# Fitting a minibinder to PhiA

The surface in play on PhiA, a cell wall protein from Pleosporaceae fungi, is a patch of strands ringed by loops. The strands present aromatic, aliphatic and polar side chains, and the loops add methionine, leucine, several glycines and charges of both signs. A 64-residue minibinder covers this patch with a small sheet, its loops and a helix.

Target sequence: MKFTTAAVVAAAAGLATALPADAKIKDGDVFTIQTIRSGSDLQYNTWKAVQNSLVINAGEQNAACGPEPHNYASFQLNNGTLYLYTANPPQQLFVDRSGMGQGVIQYTTGAQGMARNGERRTFAVNDDGNLVFRDQTGQEIGFQACKPSLDGGYSVWLDIVTNPAGADECLGFTARAIKEENPVKCLYTTNP

Starting binder: DEYKYVDEVKKKIPNGSTAIIDIYKVGKMYMAIVYHKYPDEDEPTEFTLPFEDKDKLENYLNSV

The predicted pose of the binder on its target:
């Protein structure tokens, strides 16, 4: 019964242990992001990408993923830029930390320009296996999940502004990156 | 849910840029599409913010 005992302990108790170097997420690897916040309804839920935003516990993603259903988002890093795992066109994340943007996280599609104050090349998976935003000094900034998102559930924000967009229910969490062995390419939905 | 146009708000930012904020109602929520433009640029850039209700949207609009 090794999977029941070791997997439960690793998933529930030993979560902060650094991964071996050859098991770490590297540029080019495709991964999902699992939300870790014990005692909340975020726990173990996987990020979705819907209408330019990242969401947790929301409804159907409705991404175009070929013949197989795929109701979660897959990601890839390249030199600090976080991509959704797509064929064409590419879909890329940015963060807007300005006073107007308040830490919003959205993706662009194809040749679309990001917000003027948007930042890319700031994402990393750290030695603990967690996705973080890494600022210019190398300090790690995490994420928060705020209710409600447009499709229900939580939207994901950078954890820099208390109550972004006036949201009353925000929870910080750990974004565990989980490598996918057989990932599926999708085109994720955008705003109308 | 369908986006239903509500209003447009224009803001002049002290740094000389302009924000045009188009407001839509989507179900019970409000969505602001913020177009941020400098005078010397041809195309604005945009991002979208969700608001749970009109009061939270109005507080944001007054703060920017």
């Amino acid at each position: 019964m090794k999977f029941t005992t070791a997997a439960v302990v690793a998933a529930a108790a030993g979560l902060a242990t650094a991964l071996p170097a050859d098991a770490k997420i590297k540029d080019g690897d495709v991964f999902t992001i699992q939300t870790i916040r014990s005692g909340s309804d975020l726990q173990y839920n996987t990020w979705k990408a819907v209408q330019n935003s990242l969401v947790i516990n929301a409804g159907e993603q409705n991404a175009a993923c070929g013949p197989e259903p795929h109701n979660y988002a897959s990601f890839q890093l390249n030199n600090g830029t976080l991509y959704l795992y797509t064929a064409n066109p590419p879909q890329q994340l940015f963060v807007d930390r300005s006073g107007m943007g308040q830490g919003v996280i959205q993706y662009t599609t194809g040749a679309q320009g990001m917000a003027r104050n948007g930042e890319r090349r700031t994402f990393a998976v750290n030695d603990d296996g967690n996705l973080v935003f890494r600022d210019q000094t190398g300090q790690e900034i995490g994420f928060q999940a705020c209710k409600p998102s447009l499709d229900g559930g939580y939207s994901v924000w950078l954890d820099i502004v208390t109550n972004p967009a006036g949201a009353d229910e925000c929870l910080g969490f750990t974004a565990r990156a989980i490598k996918e062995e057989n990932p599926v390419k999708c085109l994720y939905t955008t705003n109308p | 849910d369908e986006y239903k146009y509500v209003d447009e708000v224009k803001k002049k930012i002290p740094n000389g840029s302009t924000a045009i904020i188009d407001i839509y109602k989507v179900g019970k929520m409000y969505m602001a599409i913020v177009y941020h433009k400098y005078p010397d640029e041809d195309e604005p850039t945009e991002f979208t913010l969700p608001f749970e209700d009109k009061d939270k949207l109005e507080n944001y609009l007054n703060s920017v």

All the structures here are computed rather than measured, as is every gain, loss or tie. A script picks the edits, always on the binder, and each variant is compared with the parent, the best design up to that point.

## The fourth strand and its neighbours

The first variant is F47→N/V64→W. In the binder's fourth strand, F47 rests against the target's M100, G101, V104 and A115, while the terminal V64 also meets M100. Predicted binding is far worse than the parent's, and the model cannot place the variant reliably. A small amide is probably a poor substitute for a ring on this nonpolar patch, though the bulky tryptophan may share the blame.

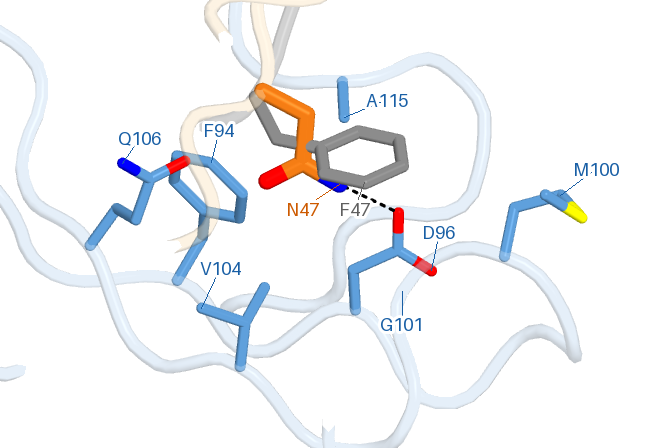
F47→N near the target's M100, V104 and A115, with the old side chain gray, the new one orange and target residues blue. Only one of the repeated predictions is pictured each time, with dashes for its possible hydrogen bonds; the text counts only contacts that most of the models share.

Next comes A19→R/L49→V/E52→D/K56→F. On the target, A19 touches M100, L49 touches V104 and W157, and E52 lies against P148 near the like-charged D168. K56 forms a salt bridge with D168 and a hydrogen bond to the G166 backbone. This variant is expected to bind more weakly, and its placement is uncertain. Phenylalanine can make neither of the lysine's polar interactions, which is one plausible cost among four changes.

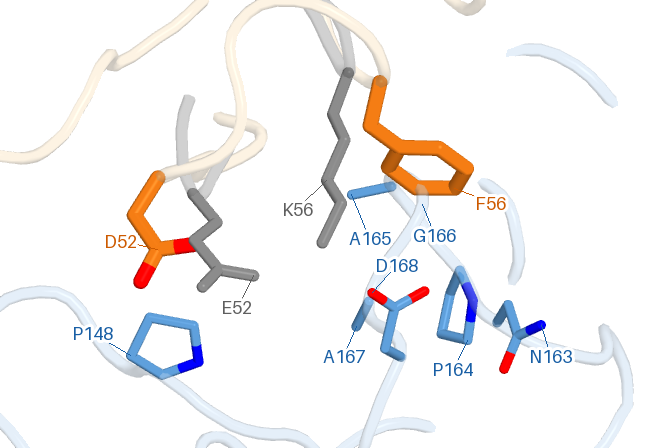
K56→F and E52→D, laid onto the parent's pose near the target's P148, G166 and D168.

A19→T/Y38→K/E41→D/L49→D revisits two of those positions and adds two beside the target's R116, which Y38 leans on and E41 pairs with by charge. If tested, it should come out far behind the parent. No dependable pose emerges. A lysine beside R116 could be repelled, and an aspartate against the target's V104 and W157 would be costly to strip of water.

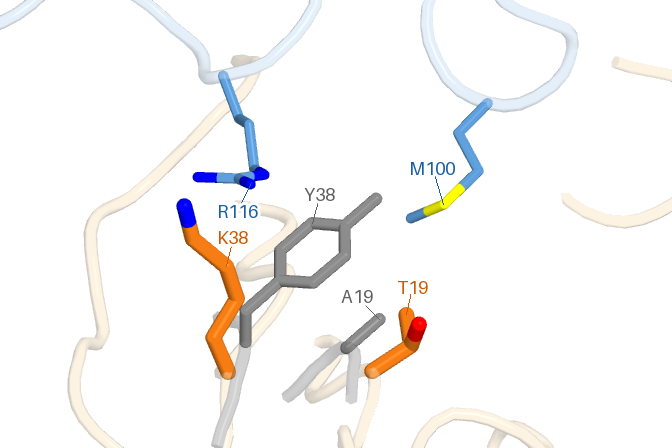
Y38→K and A19→T, overlaid on the parent's pose with the target's R116 and M100.

V26→I/F47→M/L49→E/E52→Q alters the binder's contact with the target's L150, both hydrophobic residues over V104, and the acid near D168. The affinity forecast is a decline from the parent, with no settled binding geometry. Any relief from neutralizing position 52 may be outweighed by losing the ring at 47 and putting a charge at 49.

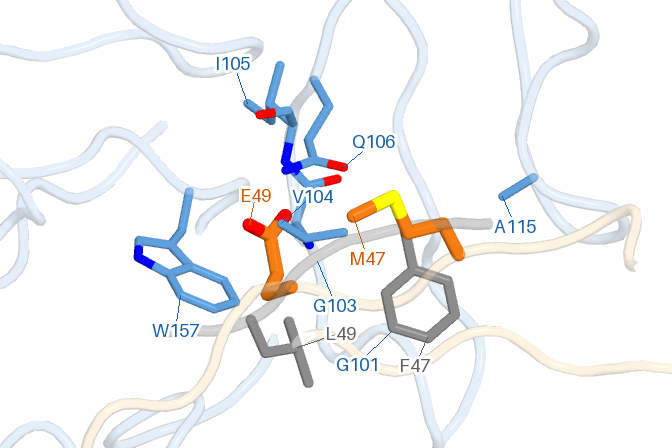
F47→M and L49→E, set on the parent's pose near the target's V104, Q106 and W157.

## The N-terminus and the sheet

D1→L changes the binder's first residue, which has no steady contact with PhiA. With this edit, the modelled complex is much tighter. L1 now touches the target's D151, so swapping an acid for a neutral residue near that carboxylate may remove some repulsion. Elsewhere, the binder's I33 reaches the target's N191 and its D40 forms a salt bridge with R116, while a few other contacts fade. These shifts only partly explain so large a gain. The variant becomes the parent.

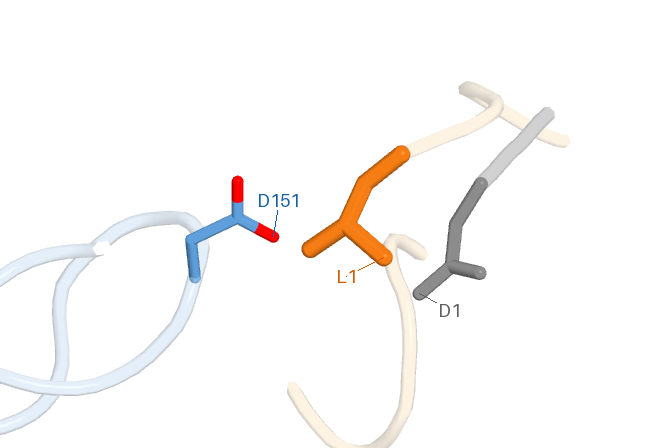
D1→L beside the target's D151.

In Y3→L/T45→V/E46→M/F47→Y, the outgoing Y3 hydrogen-bonds to the target's N191 and touches its Q51 and P192. T45 bonds to the target's R116 backbone, E46 grazes several residues including Q112, and F47 covers M100, G101 and V104. Binding is predicted to be far worse than the parent's, and the pose is unresolved. Leucine and valine lack the hydroxyls they replace, so lost hydrogen bonds are a reasonable suspect.

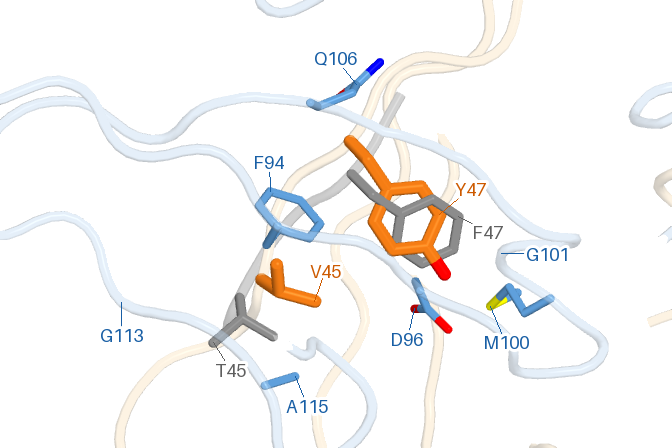
F47→Y and T45→V among the target's F94, D96, M100 and A115.

M29→F/I33→Q/E46→K/F51→W replaces the binder's methionine along the target's P148–L150 loop, its isoleucine against N191, the lightly engaged E46 and its phenylalanine on A165. The variant is computed to bind much more weakly, with no trustworthy placement. Two larger aromatics may crowd the target's loops, although the charge reversal at 46 could matter as much.

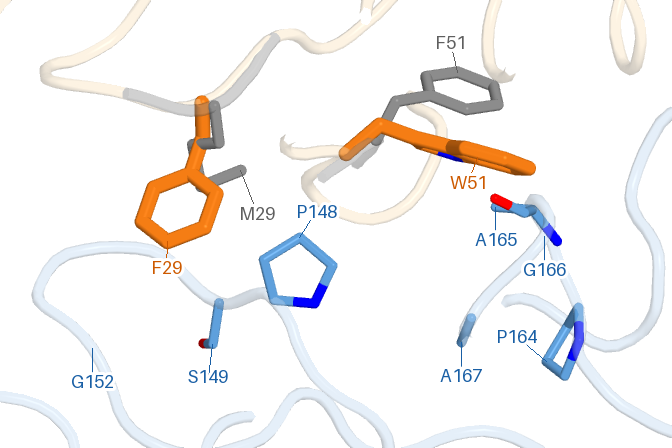
M29→F and F51→W, superimposed on the parent's pose near the target's P148, S149 and A165.

## The helix and the loop before it

E52→L/Y60→H edits the binder's acid beside the target's P148 and D168, along with a helix tyrosine that touches M100 and hydrogen-bonds to its backbone. The prediction puts it well behind the parent and leaves its docking in doubt. Histidine is shorter than tyrosine and may not reach that backbone, but the leucine's effect cannot be separated out.

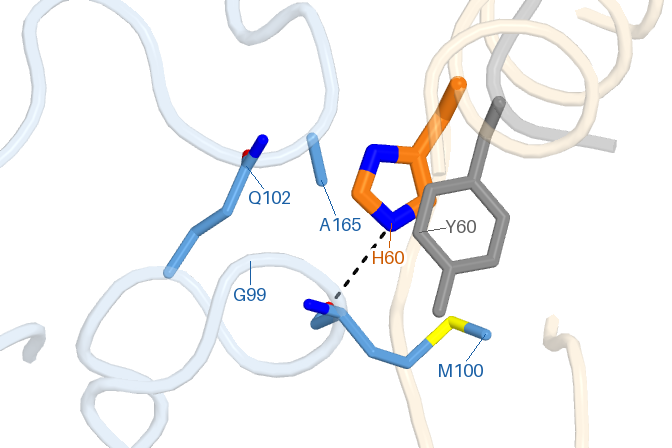
Y60→H near the target's G99, M100, Q102 and A165.

V26→I/E52→K/K56→R/Y60→A changes the same two residues, plus V26, now only brushing the target's L150, and K56, the partner of its G166 and D168. Estimated affinity falls steeply, and the model finds no convincing arrangement. Positive charges near D168 look sensible on paper, but alanine gives up both the ring and the hydroxyl at 60, which may cost more than they offer.

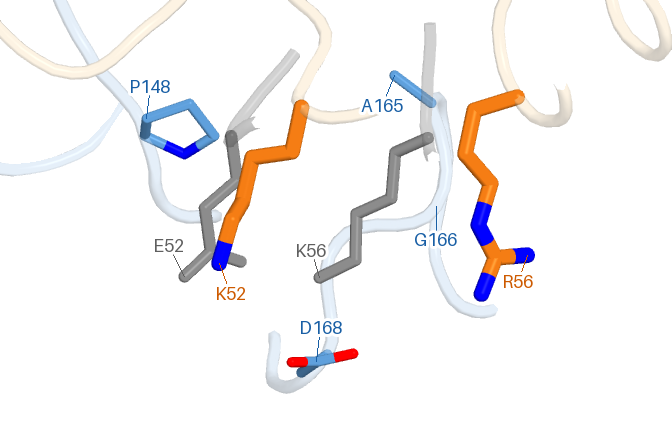
K56→R and E52→K, laid onto the parent's pose beside the target's P148, G166 and D168.

## The strand over W157

P50→E replaces a binder proline that sits against the target's W157. Once it is introduced, the predicted complex is weaker. The glutamate touches the target's L150 and hydrogen-bonds to its backbone, but it leaves W157 and lands near the negative D151. The binder's Y3 also trades its hydrogen bond to N191 for one to the target's Q51. The new bonds apparently do not pay for the charge repulsion and lost packing.

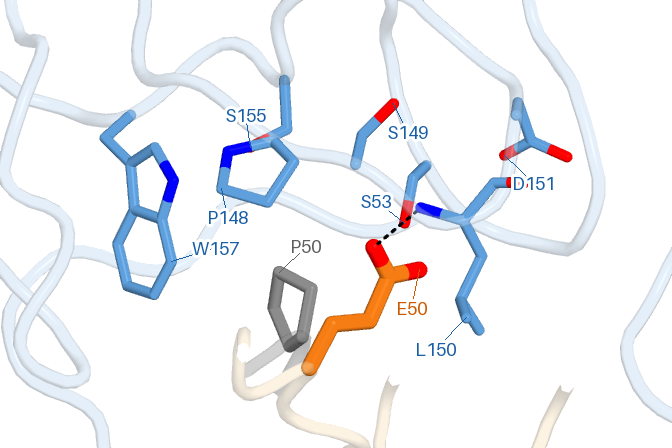
P50→E among the target's L150, D151 and W157.

T45→N/L49→H edits two more residues in this strand. T45 touches the target's M114 and A115 and bonds to the R116 backbone, while L49 lies on V104 and W157. Predicted binding is better than the parent's. N45 hydrogen-bonds to the target's D96 and the A115 backbone. H49 keeps the leucine's partners, adds G101 and A165, and bonds to the M100 backbone.

Histidine may suit this spot because its flat ring can pack while satisfying a backbone group, which valine and the acids tried earlier are less able to combine. The two edits arrive together, so neither gets sole credit, and both pass into the new parent.

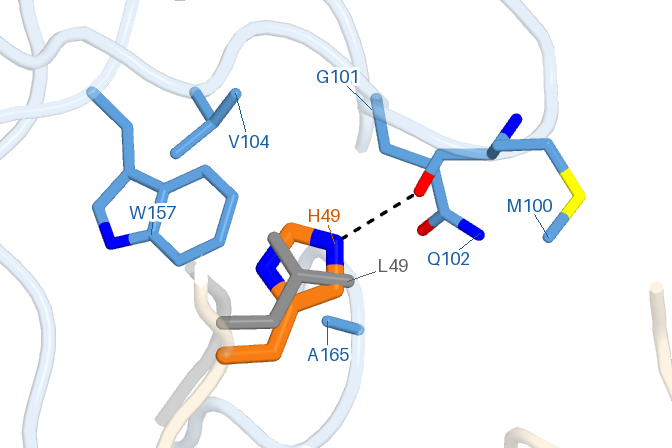
L49→H among the target's M100, G101, V104, W157 and A165.

## Around M100 and L150

I13→L swaps isomers at a binder position that only just reaches the target's M100. The variant is expected to bind about as strongly as before. Leucine makes fuller contact with the methionine, but several binder residues already surround it, so another may add little. The parent keeps I13.

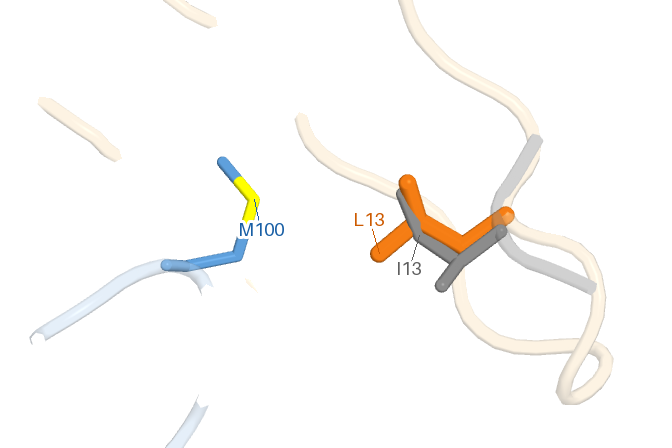
I13→L next to the target's M100.

M29→I/V34→K changes the binder's third strand, where M29 contacts the target's P148 and L150 and V34 contacts M100. In a test, it should land far behind the parent. I29 touches only S149, K34 hardly meets M100, and the binder's A19 and I21 lose M100 too. Branching close to the backbone may keep isoleucine from following the loop, and a charged lysine probably suits the methionine's surroundings poorly.

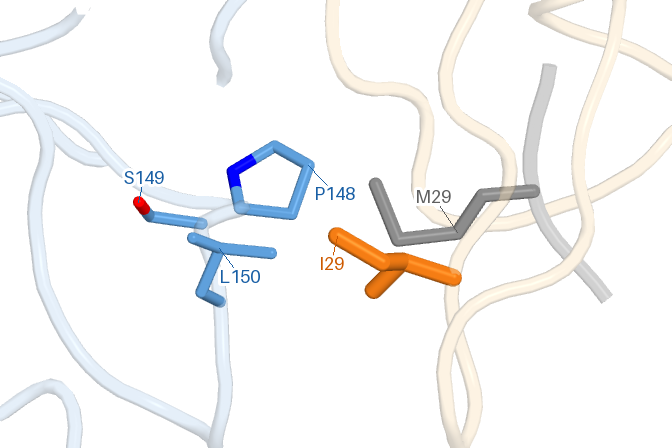
M29→I along the target's P148, S149 and L150.

Y3→W/V26→Y/Y60→T/V64→D alters the binder's contacts with the target's N191 and P192 (Y3), L150 (V26), A165 and the M100 backbone (Y60), and M100 itself (V64). Computed affinity shows a large decline, without a reliable pose. Both original tyrosines lose their reach for hydrogen bonds to those partners or change shape, and an acid replaces a nonpolar neighbour of M100, so there are several possible causes.

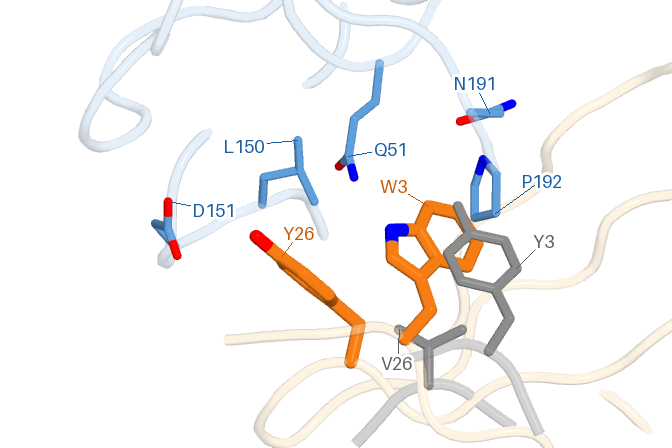
Y3→W and V26→Y near the target's Q51, L150, N191 and P192.

Y3→H/I13→V/I21→T/D40→E again replaces the tyrosine at the target's N191. It also trims two isoleucines near M100, of which I21 makes the firmer contact, and lengthens an acid paired with R116. With these edits the modelled complex is much weaker, and its geometry is unclear. Thinner hydrophobic cover around M100 may contribute, as may the shorter ring at position 3.

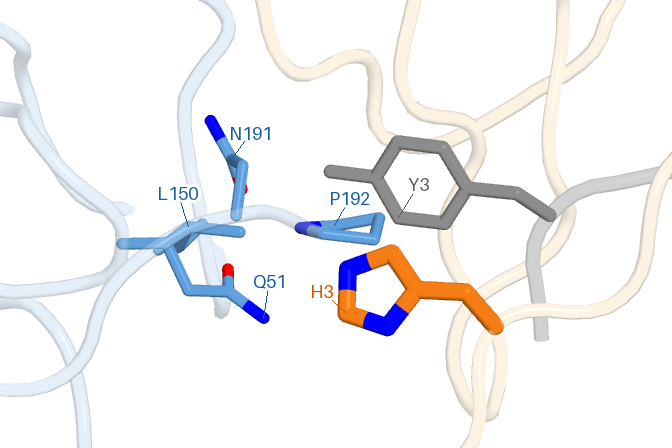
Y3→H near the target's Q51, L150, N191 and P192.

In V6→I/M29→L/Y30→L/V34→I, the binder's V6 and Y30 have no lasting target contact, while M29 meets the target's P148 and L150 and V34 meets M100. Binding is predicted to be better than the parent's. L29 spans P148, S149 and L150, more of the loop than isoleucine reached. I34 only skims M100, and I6 and L30 remain off the interface.

Elsewhere, the binder's L1 gains L150 and I13 gains M100, while V26, A19 and I21 lose their hold on those residues. The contacts do not single out a cause, and better packing within the binder could play a part. All four edits are carried forward.

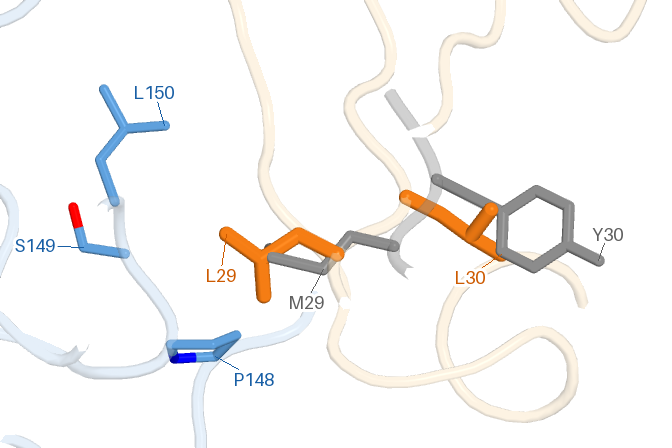
M29→L and Y30→L, with the target's P148, S149 and L150.

## Polar contacts of the strand and helix

E46→D/Y60→E edits two hydrogen-bonding residues. The binder's E46 now bonds to the target's N52, Q112 and N191, and Y60 bonds to the M100 backbone while touching A165. The variant is predicted to bind far more weakly and cannot be positioned with confidence. Aspartate may be too short to reach the same partners, and a charged glutamate cannot donate a hydrogen bond as tyrosine does.

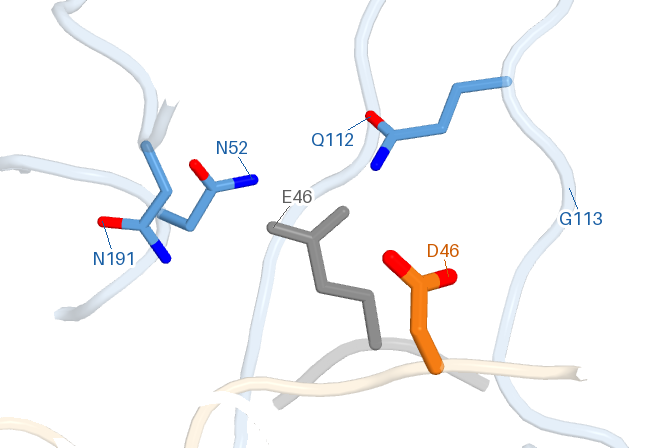
E46→D near the target's N52, Q112 and N191.

N45→D/F51→W/E52→L/Y60→W starts from an N45 bonded to the target's D96 and A115 backbone. The binder's F51 lies on A165 and G166, its E52 on P148, and its Y60 on A165 with a bond to the M100 backbone. If tested, this variant should finish far behind the parent.

The pose shifts. D45 leaves D96 for R116, as might be expected of an acid facing another acid. W51 moves over to the target's Q51, S53, S149 and L150, L52 makes only glancing contact, and W60 bonds to Q102 instead of the M100 backbone. The new contacts seem not to replace the original fit, and the edits are dropped.

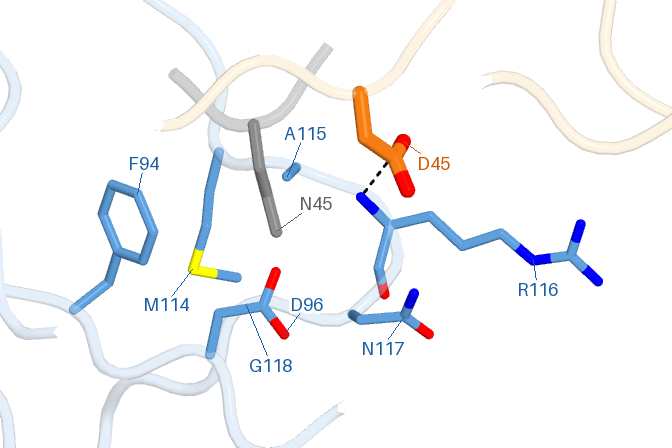
N45→D near the target's F94, D96, A115 and R116.

## What PhiA asks of a binder

The best design carries D1→L/V6→I/M29→L/Y30→L/V34→I/T45→N/L49→H. It is predicted to bind far better than the start, with a confidently modelled interface.

Final binder: LEYKYIDEVKKKIPNGSTAIIDIYKVGKLLMAIIYHKYPDEDEPNEFTHPFEDKDKLENYLNSV

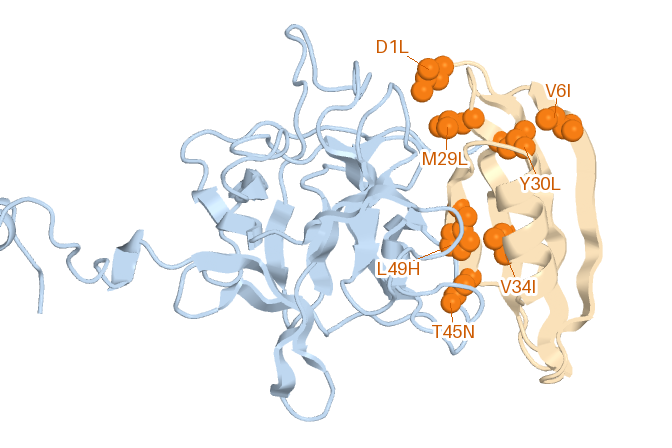
The whole final complex, with the target pale blue, the binder pale orange and side chains that differ from the start as orange spheres.

The predictions favor a binder built around its fourth strand. That means phenylalanine at 47 over the target's M100 and V104, and a ring that can also hydrogen-bond, such as histidine, at 49 beside W157. Polar partners flank them: an amide at 45 for the target's D96, a glutamate at 46 for its N52, Q112 and N191, and T48 for Q106.

Around that strand, the models favor nonpolar side chains near the target's M100 and its P148–L150 loop, including leucines at binder positions 1 and 29. They retain acids at 40 and 41 for R116, lysine at 56 for D168, tyrosine at 60 for the M100 backbone, tyrosine at 3 against P192, and P50 and F51 near P148 and A165.

The clearest thing to avoid is an acid near the target's D151, a reading supported by single edits at binder positions 1 and 50. Charges at 49 or beside M100, an acid facing D96, and replacing F47, Y3 or Y60 also accompany predicted losses. Those edits always come in groups, so they are warnings rather than isolated effects.